How does a small protein grip a surface where oily side chains lie among charged and polar ones? This site on the transcriptional activator FlhD, from Chromatiaceae, is mostly helical, with leucine, isoleucine and valine set beside glutamate, glutamine and arginine. Covering hydrocarbon is generally favorable, but taking water away from a polar group has a price.

The target sequence is: MTDTHSTPDGEPPRTNPAAYQDCEVDTLNLMWLLGARELARSDAEKAVLVYGLDREVLEILRHASLTMLRELAASGVLLFRPRFRVCWLQDRLRTTGPSALGLGLQVILLAAEEVAQP

The starting design, an 82-residue minibinder, is: SPNRRKRKLIKILLKMLREEVASIAKELGHPKFEKAKKVADKIIDELEEMADNSNDDPDVLAEILEKFIKLVRDLLEVLDSI

This is the structural model for those sequences.
């Protein structure tokens, strides 16, 4: 485990400046799409709560091939957005002490509020 | 059956909350939160029963969600008080 000159397991960037961002973005997209697909295949309702995706989107993803997901992921832009609003993020960054143990409760609250909306 | 899906989502949320409260209680090890966990577990049991008996009535499901959200906020207040 000493070969870390290529930091993320040896796949070289395509170009110097933008390649790291493009490769990293494509990788994040693919991990997100694959994670959503696999959870949707095993527990579709949990996938709604965990990924915050509409049931219809998850139904499409659960049937998508790896080739399709790789093509989608290689868009050059991040395909997902944060589920939180700016005030939620500001509150998290200010939270210290025992209240920091509340992160999981805050995430559950976020998901519950999404389910409660019409 | 959007109401049936909402009931299923509620049941998963209740399970997630029970597990999270147990995790916090173990990590924190504070008597004030141990007491809050006992109360929360009883409320979670009651909300699970309400969901099972709801017949997927949207007004009942909405009431369950309101009580769930209040419970989570109350638990966060307990943490803030420690």
């Amino acid at each position: 485990m000493t070969d870390t000159h290529s930091t993320p397991d040896g796949e070289p960037p395509r170009t110097n400046p933008a390649a790291y961002q493009d490769c990293e973005v494509d990788t994040l997209n693919l991990m997100w799409l694959l994670g959503a697909r696999e959870l949707a295949r095993s527990d579709a309702e949990k996938a709604v709560l965990v990924y915050g995706l509409d049931r219809e989107v998850l139904e499409i993803l659960r049937h998508a091939s790896l080739t399709m997901l790789r093509e989608l992921a290689a868009s050059g832009v991040l395909l997902f957005r944060p589920r939180f609003r700016v005030c939620w993020l500001q509150d998290r960054l200010r939270t210290t002490g025992p209240s920091a143990l509340g992160l999981g409760l805050q995430v559950i609250l976020l998901a519950a509020e999404e389910v409660a909306q019409p | 059956s959007p109401n049936r899906r909402k009931r299923k989502l509620i049941k998963i949320l209740l399970k997630m909350l029970r597990e999270e409260v147990a995790s916090i209680a173990k990590e924190l090890g504070h008597p004030k939160f141990e007491k809050a966990k006992k109360v929360a577990d009883k409320i979670i049991d009651e909300l699970e029963e309400m969901a099972d008996n709801s017949n997927d009535d949207p007004d009942v499901l909405a009431e369950i969600l309101e009580k769930f959200i209040k419970l989570v906020r109350d638990l966060l207040e307990v943490l803030d008080s420690i």

The binder meets FlhD mainly through its first and third helices. Each mutant is made from the best design so far, and all mutations are in the binder. Structures and binding effects alike come from computation, not measurement.

Problem: What happens on changing arginine 5 to glutamine in helix 1 and leucine 76 to tyrosine in helix 3?

Solution: The mutant ranks better, and both mutations are kept. Arg5 only grazes target Glu45, whereas Gln5 rests against target Glu45 and Arg55. Tyr76 retains the leucine's contacts with target Gly102 and Gln106 but gives up Leu105. A neutral side chain may sit more easily beside the target's arginine, though either mutation could supply the gain.

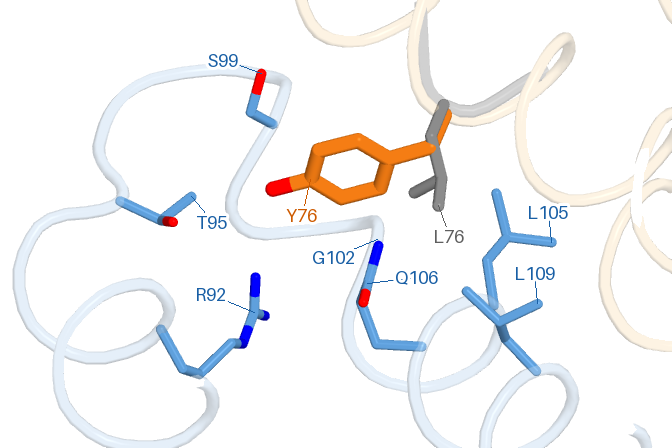
Leucine 76 to tyrosine, with the old side chain gray, the new one orange, and target residues including Arg92, Gly102 and Gln106 blue. Throughout, dashed lines are the polar contacts of just the one model drawn; only those that persist from model to model count as bonds in the text.

Problem: How does the binder respond to methionine 16 to valine plus leucine 79 to glycine?

Solution: It ranks far worse. Val16 still reaches target Ile108, but the light contacts of Leu79 along target Pro98 to Leu105 dwindle to a brush with Leu101. The binder's tail also lets go: Asp80 loses its hydrogen bond to target Ser99, and Ile82 leaves target Pro98. Flexible glycine may fray the end of helix 3.

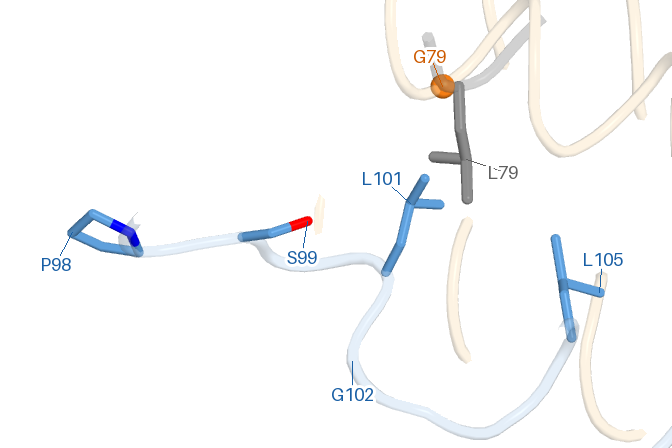
Leucine 79 to glycine, beside target Pro98, Ser99 and Leu101.

Problem: What about leucine 75 to glycine with tyrosine 76 to methionine?

Solution: The ranking is about the same, so neither is kept. Position 75 only skims target Leu105 before and after. Met76 holds target Gln106 and trades Gly102 for Leu105, suggesting that an aromatic ring is not essential here.

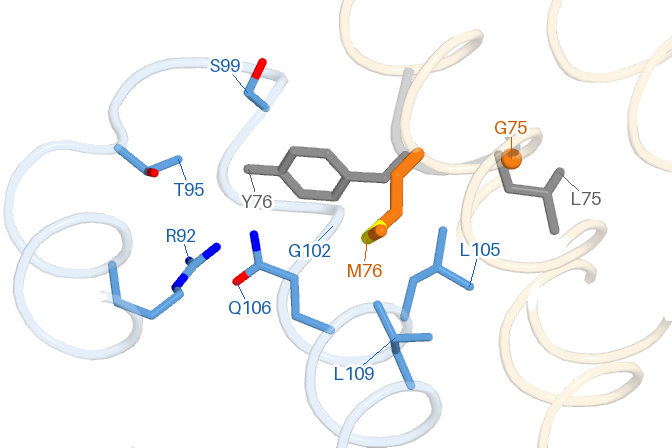
Tyrosine 76 to methionine and leucine 75 to glycine, with target Gly102, Leu105 and Gln106.

Problem: What follows from returning glutamine 5 to arginine and changing glutamate 27 to tyrosine?

Solution: The pair is expected to reduce affinity. Where Gln5 lies against target Glu45 and Arg55, Arg5 brings a positive charge close to that arginine. Tyr27 contacts target Leu101, as the glutamate does. Repulsion is plausible, but its effect cannot be separated from that of the new tyrosine.

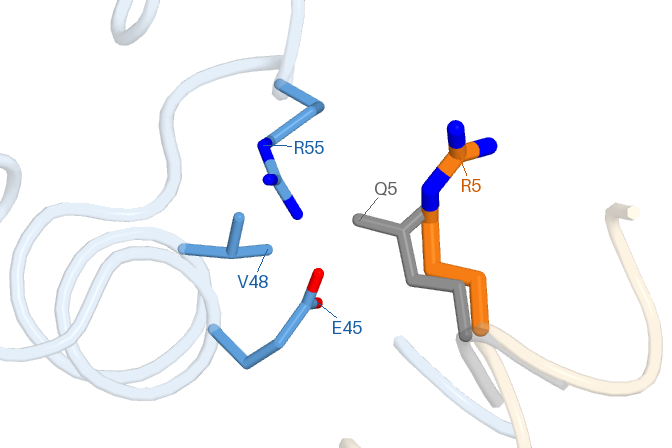
Glutamine 5 to arginine, near target Glu45, Val48 and Arg55.

Problem: How does helix 3 take tyrosine 76 to serine and leucine 79 to histidine?

Solution: This is a poorer predicted binder. Ser76 hydrogen bonds to target Gln106 but no longer covers Gly102, while His79 settles against target Leu101. The tail's contacts with target Ser99 and Pro98 disappear again, which may outweigh the new interactions.

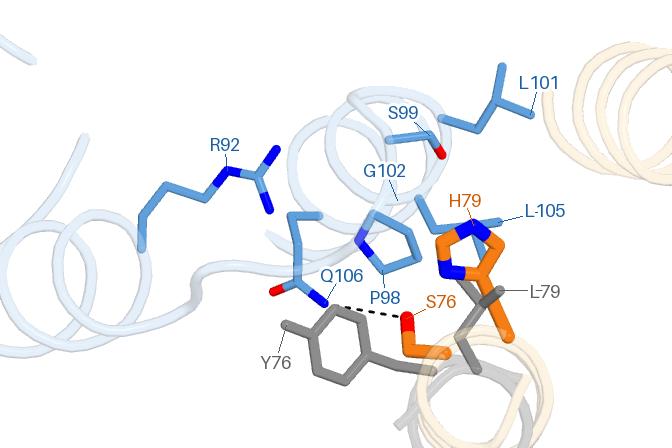
Tyrosine 76 to serine and leucine 79 to histidine, with target Leu101, Gly102 and Gln106.

Problem: And if tyrosine 76 to serine comes with leucine 75 to tryptophan?

Solution: The mutant ranks worse. For all its bulk, Trp75 hardly engages target Leu105, just like the leucine, and Ser76 only brushes target Leu105 and Gln106. Binder Asp80 and Ile82 lose their partners too, so the added ring seems to offer little compensation.

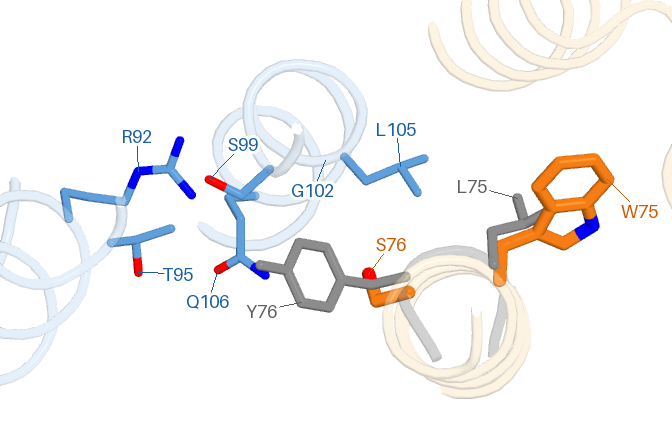
Tyrosine 76 to serine and leucine 75 to tryptophan, with target Gly102, Leu105 and Gln106.

Problem: What is the effect of leucine 9 to aspartate together with leucine 79 to methionine?

Solution: Affinity is expected to fall sharply. Leu9, in helix 1, nestles among target Glu45, Val48, Leu49 and Val115. Asp9 keeps only Leu49 and Val115, and a charge against these oily residues is probably costly. Met79 gains a firmer footing on target Leu101 and Gly102, but the tail contacts vanish, and binder Lys8 leaves target Glu45.

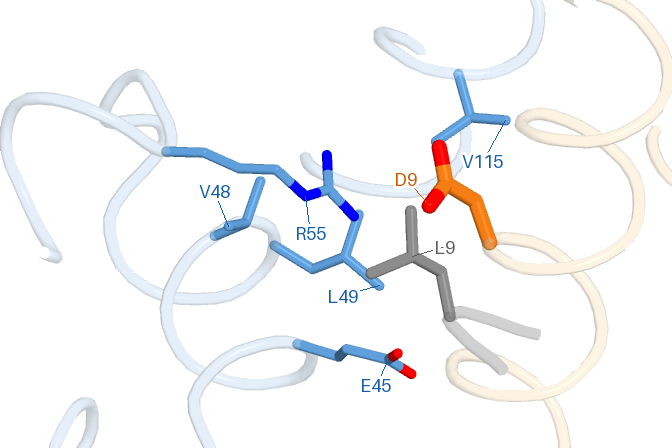
Leucine 9 to aspartate, among target Glu45, Val48, Leu49 and Val115.

Problem: Where does isoleucine 69 to histidine, paired with tyrosine 76 to serine, leave the design?

Solution: It ranks about level and is not adopted. In helix 3, His69 keeps target Leu109 but drops Ala112 and Glu113, and binder Arg73 loses its salt bridge to that glutamate. Ser76 hydrogen bonds to target Gln106. Unlike the earlier Ser76 mutants, this one preserves the tail contacts, which may explain the difference.

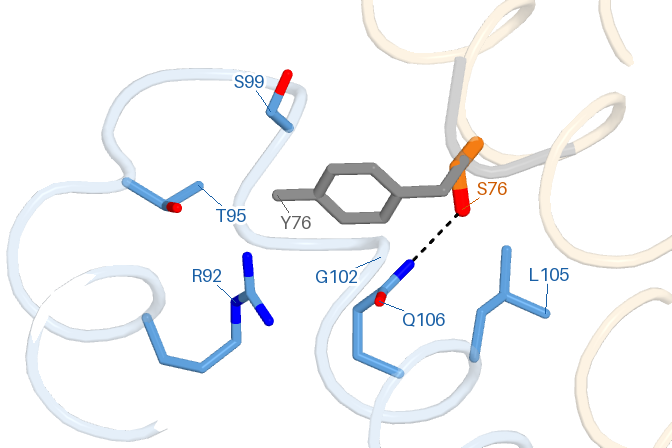
Tyrosine 76 to serine, near target Gly102, Leu105 and Gln106.

Problem: What do methionine 16 to leucine and valine 21 to tryptophan do in helix 1?

Solution: They make a poorer predicted binder. Leu16 maintains the contact with target Ile108, and Trp21 leans on target Leu105, which valine scarcely reaches. Binder Tyr76 also gains that leucine, while binder Glu27 loses target Leu101. These contacts do not clearly explain the decline.

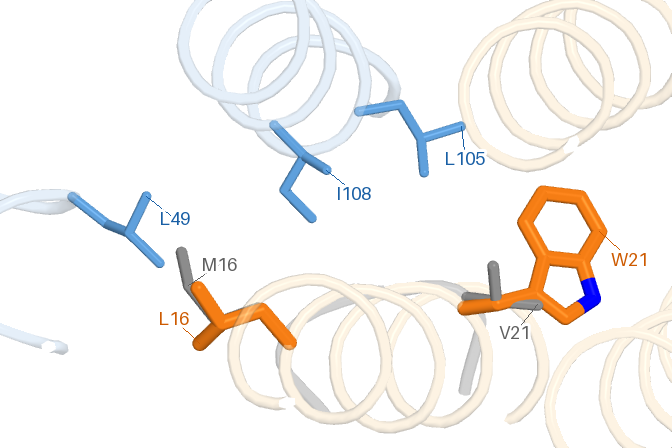
Methionine 16 to leucine and valine 21 to tryptophan, with target Leu49, Leu105 and Ile108.

Problem: What comes of lysine 6 to arginine and arginine 73 to lysine?

Solution: Predicted affinity is essentially unchanged, and neither carries forward. Lys6 has only a glancing contact with target Val115, whereas Arg6 hydrogen bonds to the backbone of target Val115 and Gln117. Lys73 stays against target Leu109 without the salt bridge to Glu113. The gain and loss may cancel, or both may be small.

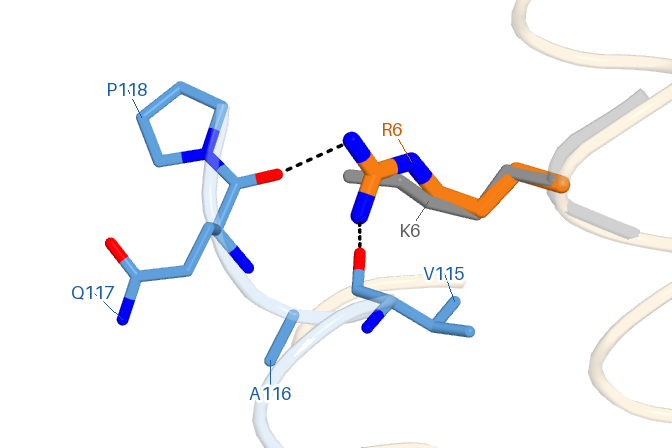
Lysine 6 to arginine, beside target Val115, Ala116 and Gln117.

Problem: How does the design fare with isoleucine 69 to methionine and valine 72 to glutamate?

Solution: The pair is expected to enhance affinity, and this becomes the best design so far. Met69 covers the same target residues as isoleucine: Leu109, Ala112 and Glu113. Glu72 keeps target Leu105 and Leu109, adds Ile108, and hydrogen bonds to the Leu109 backbone. Longer side chains may fit this stretch better, although a carboxylate is an odd match for such oily neighbors, and neither mutation is tested alone.

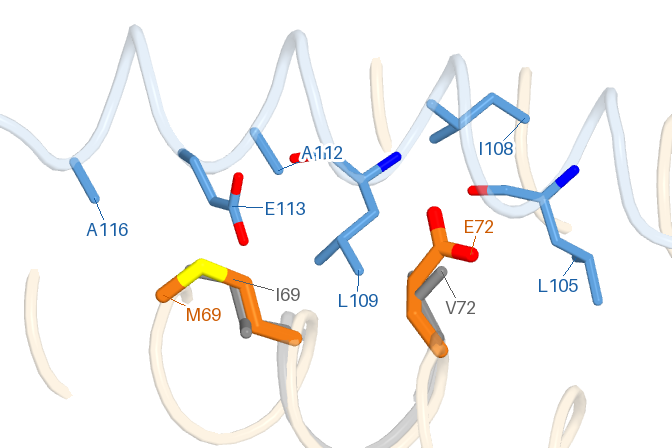
Isoleucine 69 to methionine and valine 72 to glutamate, with target Ile108, Leu109, Ala112 and Glu113.

Problem: What results from glutamate 20 to aspartate and tyrosine 76 to asparagine?

Solution: The mutant ranks far worse. Asp20, in helix 1, retains target Gly104, Leu105 and Ile108 and adds a hydrogen bond to the Leu105 backbone. Asn76 hydrogen bonds to target Gln106 and exchanges Gly102 for Leu105, which binder Leu75 releases. The contacts do not account for so large a drop, though the new bonds may fail to repay the cost of shedding water.

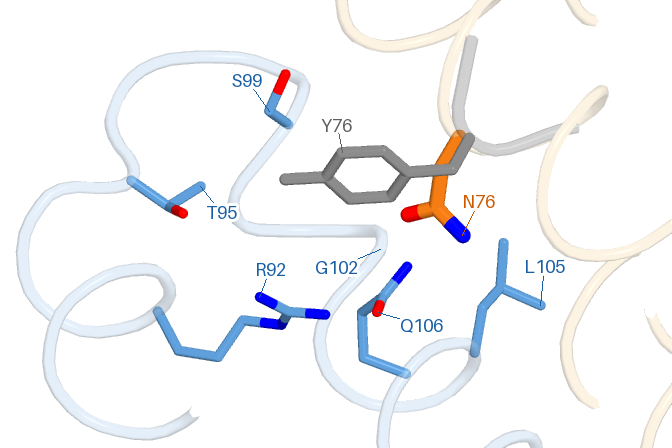
Tyrosine 76 to asparagine, near target Gly102, Leu105 and Gln106.

Problem: What happens with glutamine 5 to arginine and leucine 9 to alanine?

Solution: The ranking hardly moves, and the best design so far stands. Ala9 holds only target Val115, giving up Glu45, Val48 and Leu49. Arg5 presses more closely than glutamine on target Glu45 and Arg55, despite the like charge. That contact may offset the smaller residue at 9, and it suggests that Arg5 is not always a liability.

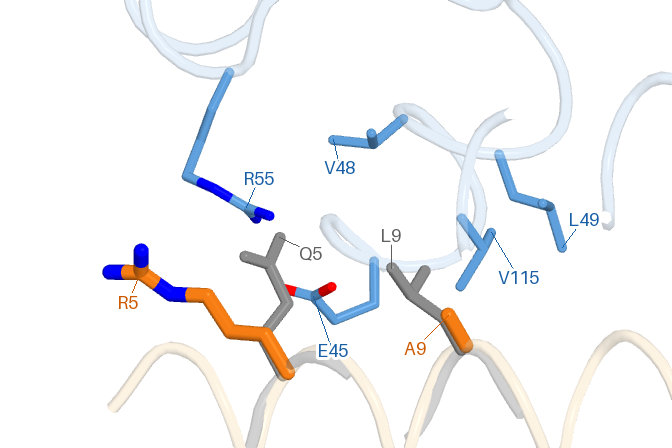
Leucine 9 to alanine and glutamine 5 to arginine, with target Glu45, Leu49, Arg55 and Val115.

Problem: What about isoleucine 12 to threonine while returning glutamate 72 to valine?

Solution: This is a better predicted binder, and both mutations carry forward. Thr12, in helix 1, meets the same target residues as isoleucine: Glu45, Lys46 and Leu49. Val72 keeps target Leu105 and Leu109 but forgoes Ile108 and the hydrogen bond. Binder Met16 gains target Leu49, and binder Arg73 regains target Leu109. Threonine may suit its partly charged surroundings and valine its oily ones, but their shares of the gain are unknown.

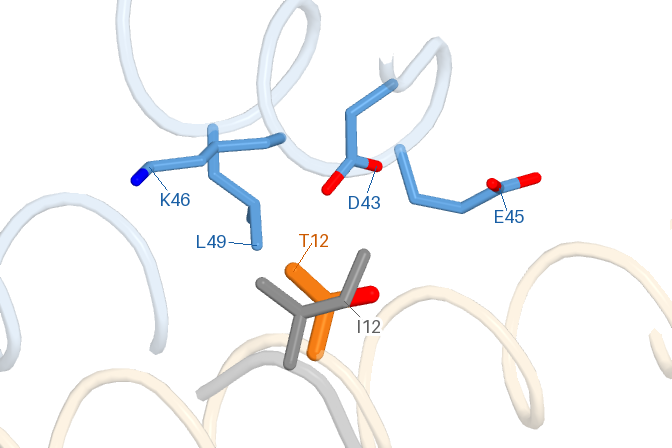
Isoleucine 12 to threonine, beside target Glu45, Lys46 and Leu49.

Problem: How does helix 1 respond to lysine 6 to arginine and leucine 9 to lysine?

Solution: The pair is expected to reduce affinity greatly. Arg6 trades contact with target Val115 for a hydrogen bond to the Gln117 backbone. Lys9 loses target Glu45 and Val48 while remaining against Leu49 and Val115, just as aspartate does. Since Arg6 is tolerated in an earlier mutant, charge at position 9 is the likelier cause.

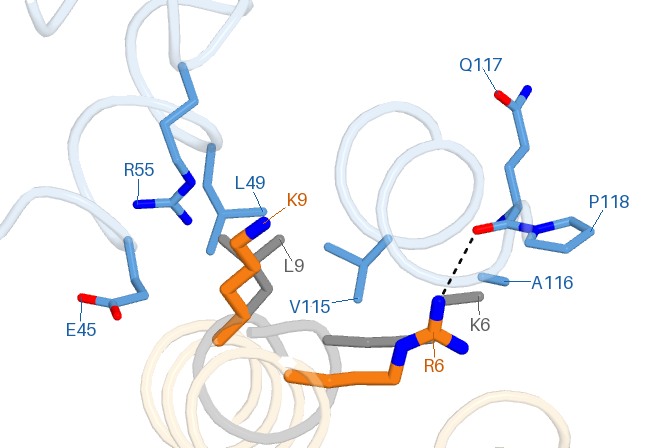
Leucine 9 to lysine and lysine 6 to arginine, with target Leu49, Val115 and Gln117.

Problem: What if leucine 9 to alanine is combined with glutamate 20 to methionine?

Solution: The result is a much poorer predicted binder. Ala9 again retains only target Val115, while Met20 keeps target Gly104 and Ile108 and adds Leu105. Alanine is tolerated alongside Arg5, so either the loss of Glu20 matters or the small side chain costs more in this setting.

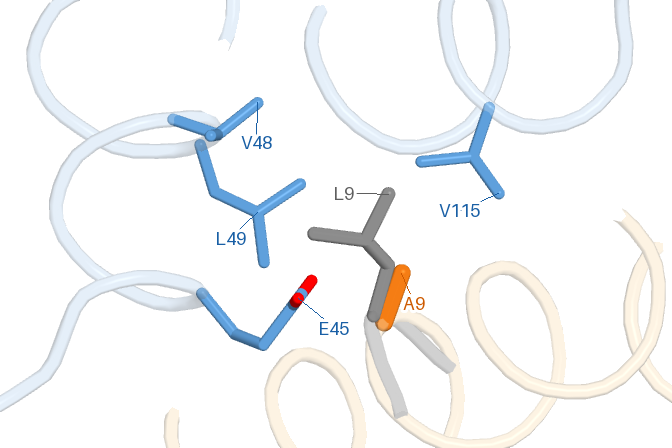
Leucine 9 to alanine, among target Glu45, Val48, Leu49 and Val115.

Problem: What do valine 72 to isoleucine and arginine 73 to lysine bring?

Solution: The mutant ranks about the same and is set aside. Ile72 adds target Ile108 to the valine's contacts. Lys73 keeps target Leu109 but lacks the salt bridge to Glu113, another sign that this bridge may be dispensable.

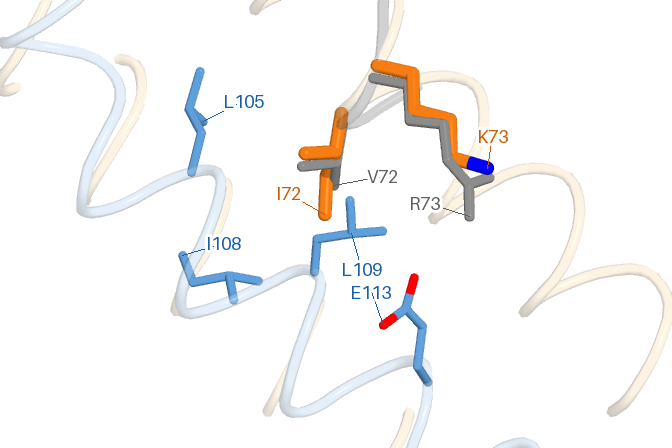
Valine 72 to isoleucine and arginine 73 to lysine, with target Ile108, Leu109 and Glu113.

Problem: What is the outcome of glutamate 27 to arginine with arginine 73 to phenylalanine?

Solution: It ranks worse. Arg27 all but loses the glutamate's contact with target Leu101. Phe73 finds no stable partner, abandoning both target Leu109 and Glu113. Either loss could contribute.

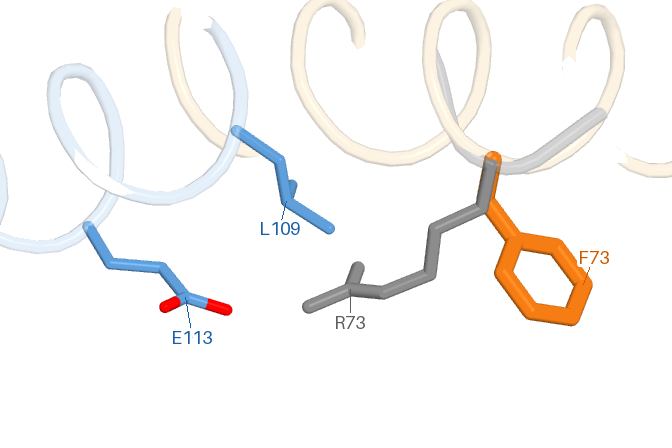
Arginine 73 to phenylalanine, with target Leu109 and Glu113.

The best design overall carries arginine 5 to glutamine, isoleucine 12 to threonine, isoleucine 69 to methionine and leucine 76 to tyrosine. It ranks far better than the start, and its interface is predicted with confidence. In this complex, binder Gln5 hydrogen bonds to target Arg55, and binder Tyr76 to target Arg92.

Its sequence is: SPNRQKRKLIKTLLKMLREEVASIAKELGHPKFEKAKKVADKIIDELEEMADNSNDDPDVLAEILEKFMKLVRDLYEVLDSI

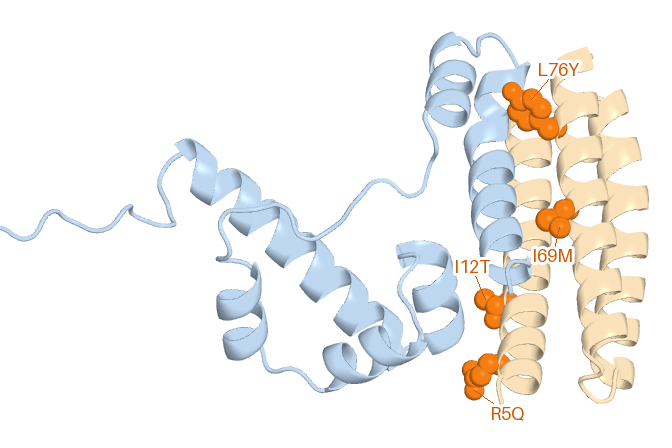
The whole final complex, with the target pale blue, the binder pale orange and the side chains that differ from the start as orange spheres.

So what does FlhD want from a binder? The mutations come in pairs, so preferences at single positions are inferences. On helix 1, the predictions favor leucine at 9 against target Val48, Leu49 and Val115, flanked by neutral polar residues at 5 and 12, where the target is charged. They also favor keeping Glu20 by target Gly104 and Ile108, Glu27 by target Leu101, and Met16, since every mutant that replaces one of these ranks lower.

On helix 3, they favor hydrophobic residues along target Leu105, Leu109 and Ala112: methionine at 69, and valine or isoleucine at 72. Position 73 takes arginine or lysine, and 76 suits a large side chain such as tyrosine or methionine. Leu79 appears to help hold binder Asp80 and Ile82 against target Ser99 and Pro98.

The predictions argue against a charge of either sign at position 9 and against changes that release the tail. They also caution against trusting extra bulk or a new hydrogen bond alone, since both appear in mutants that rank worse.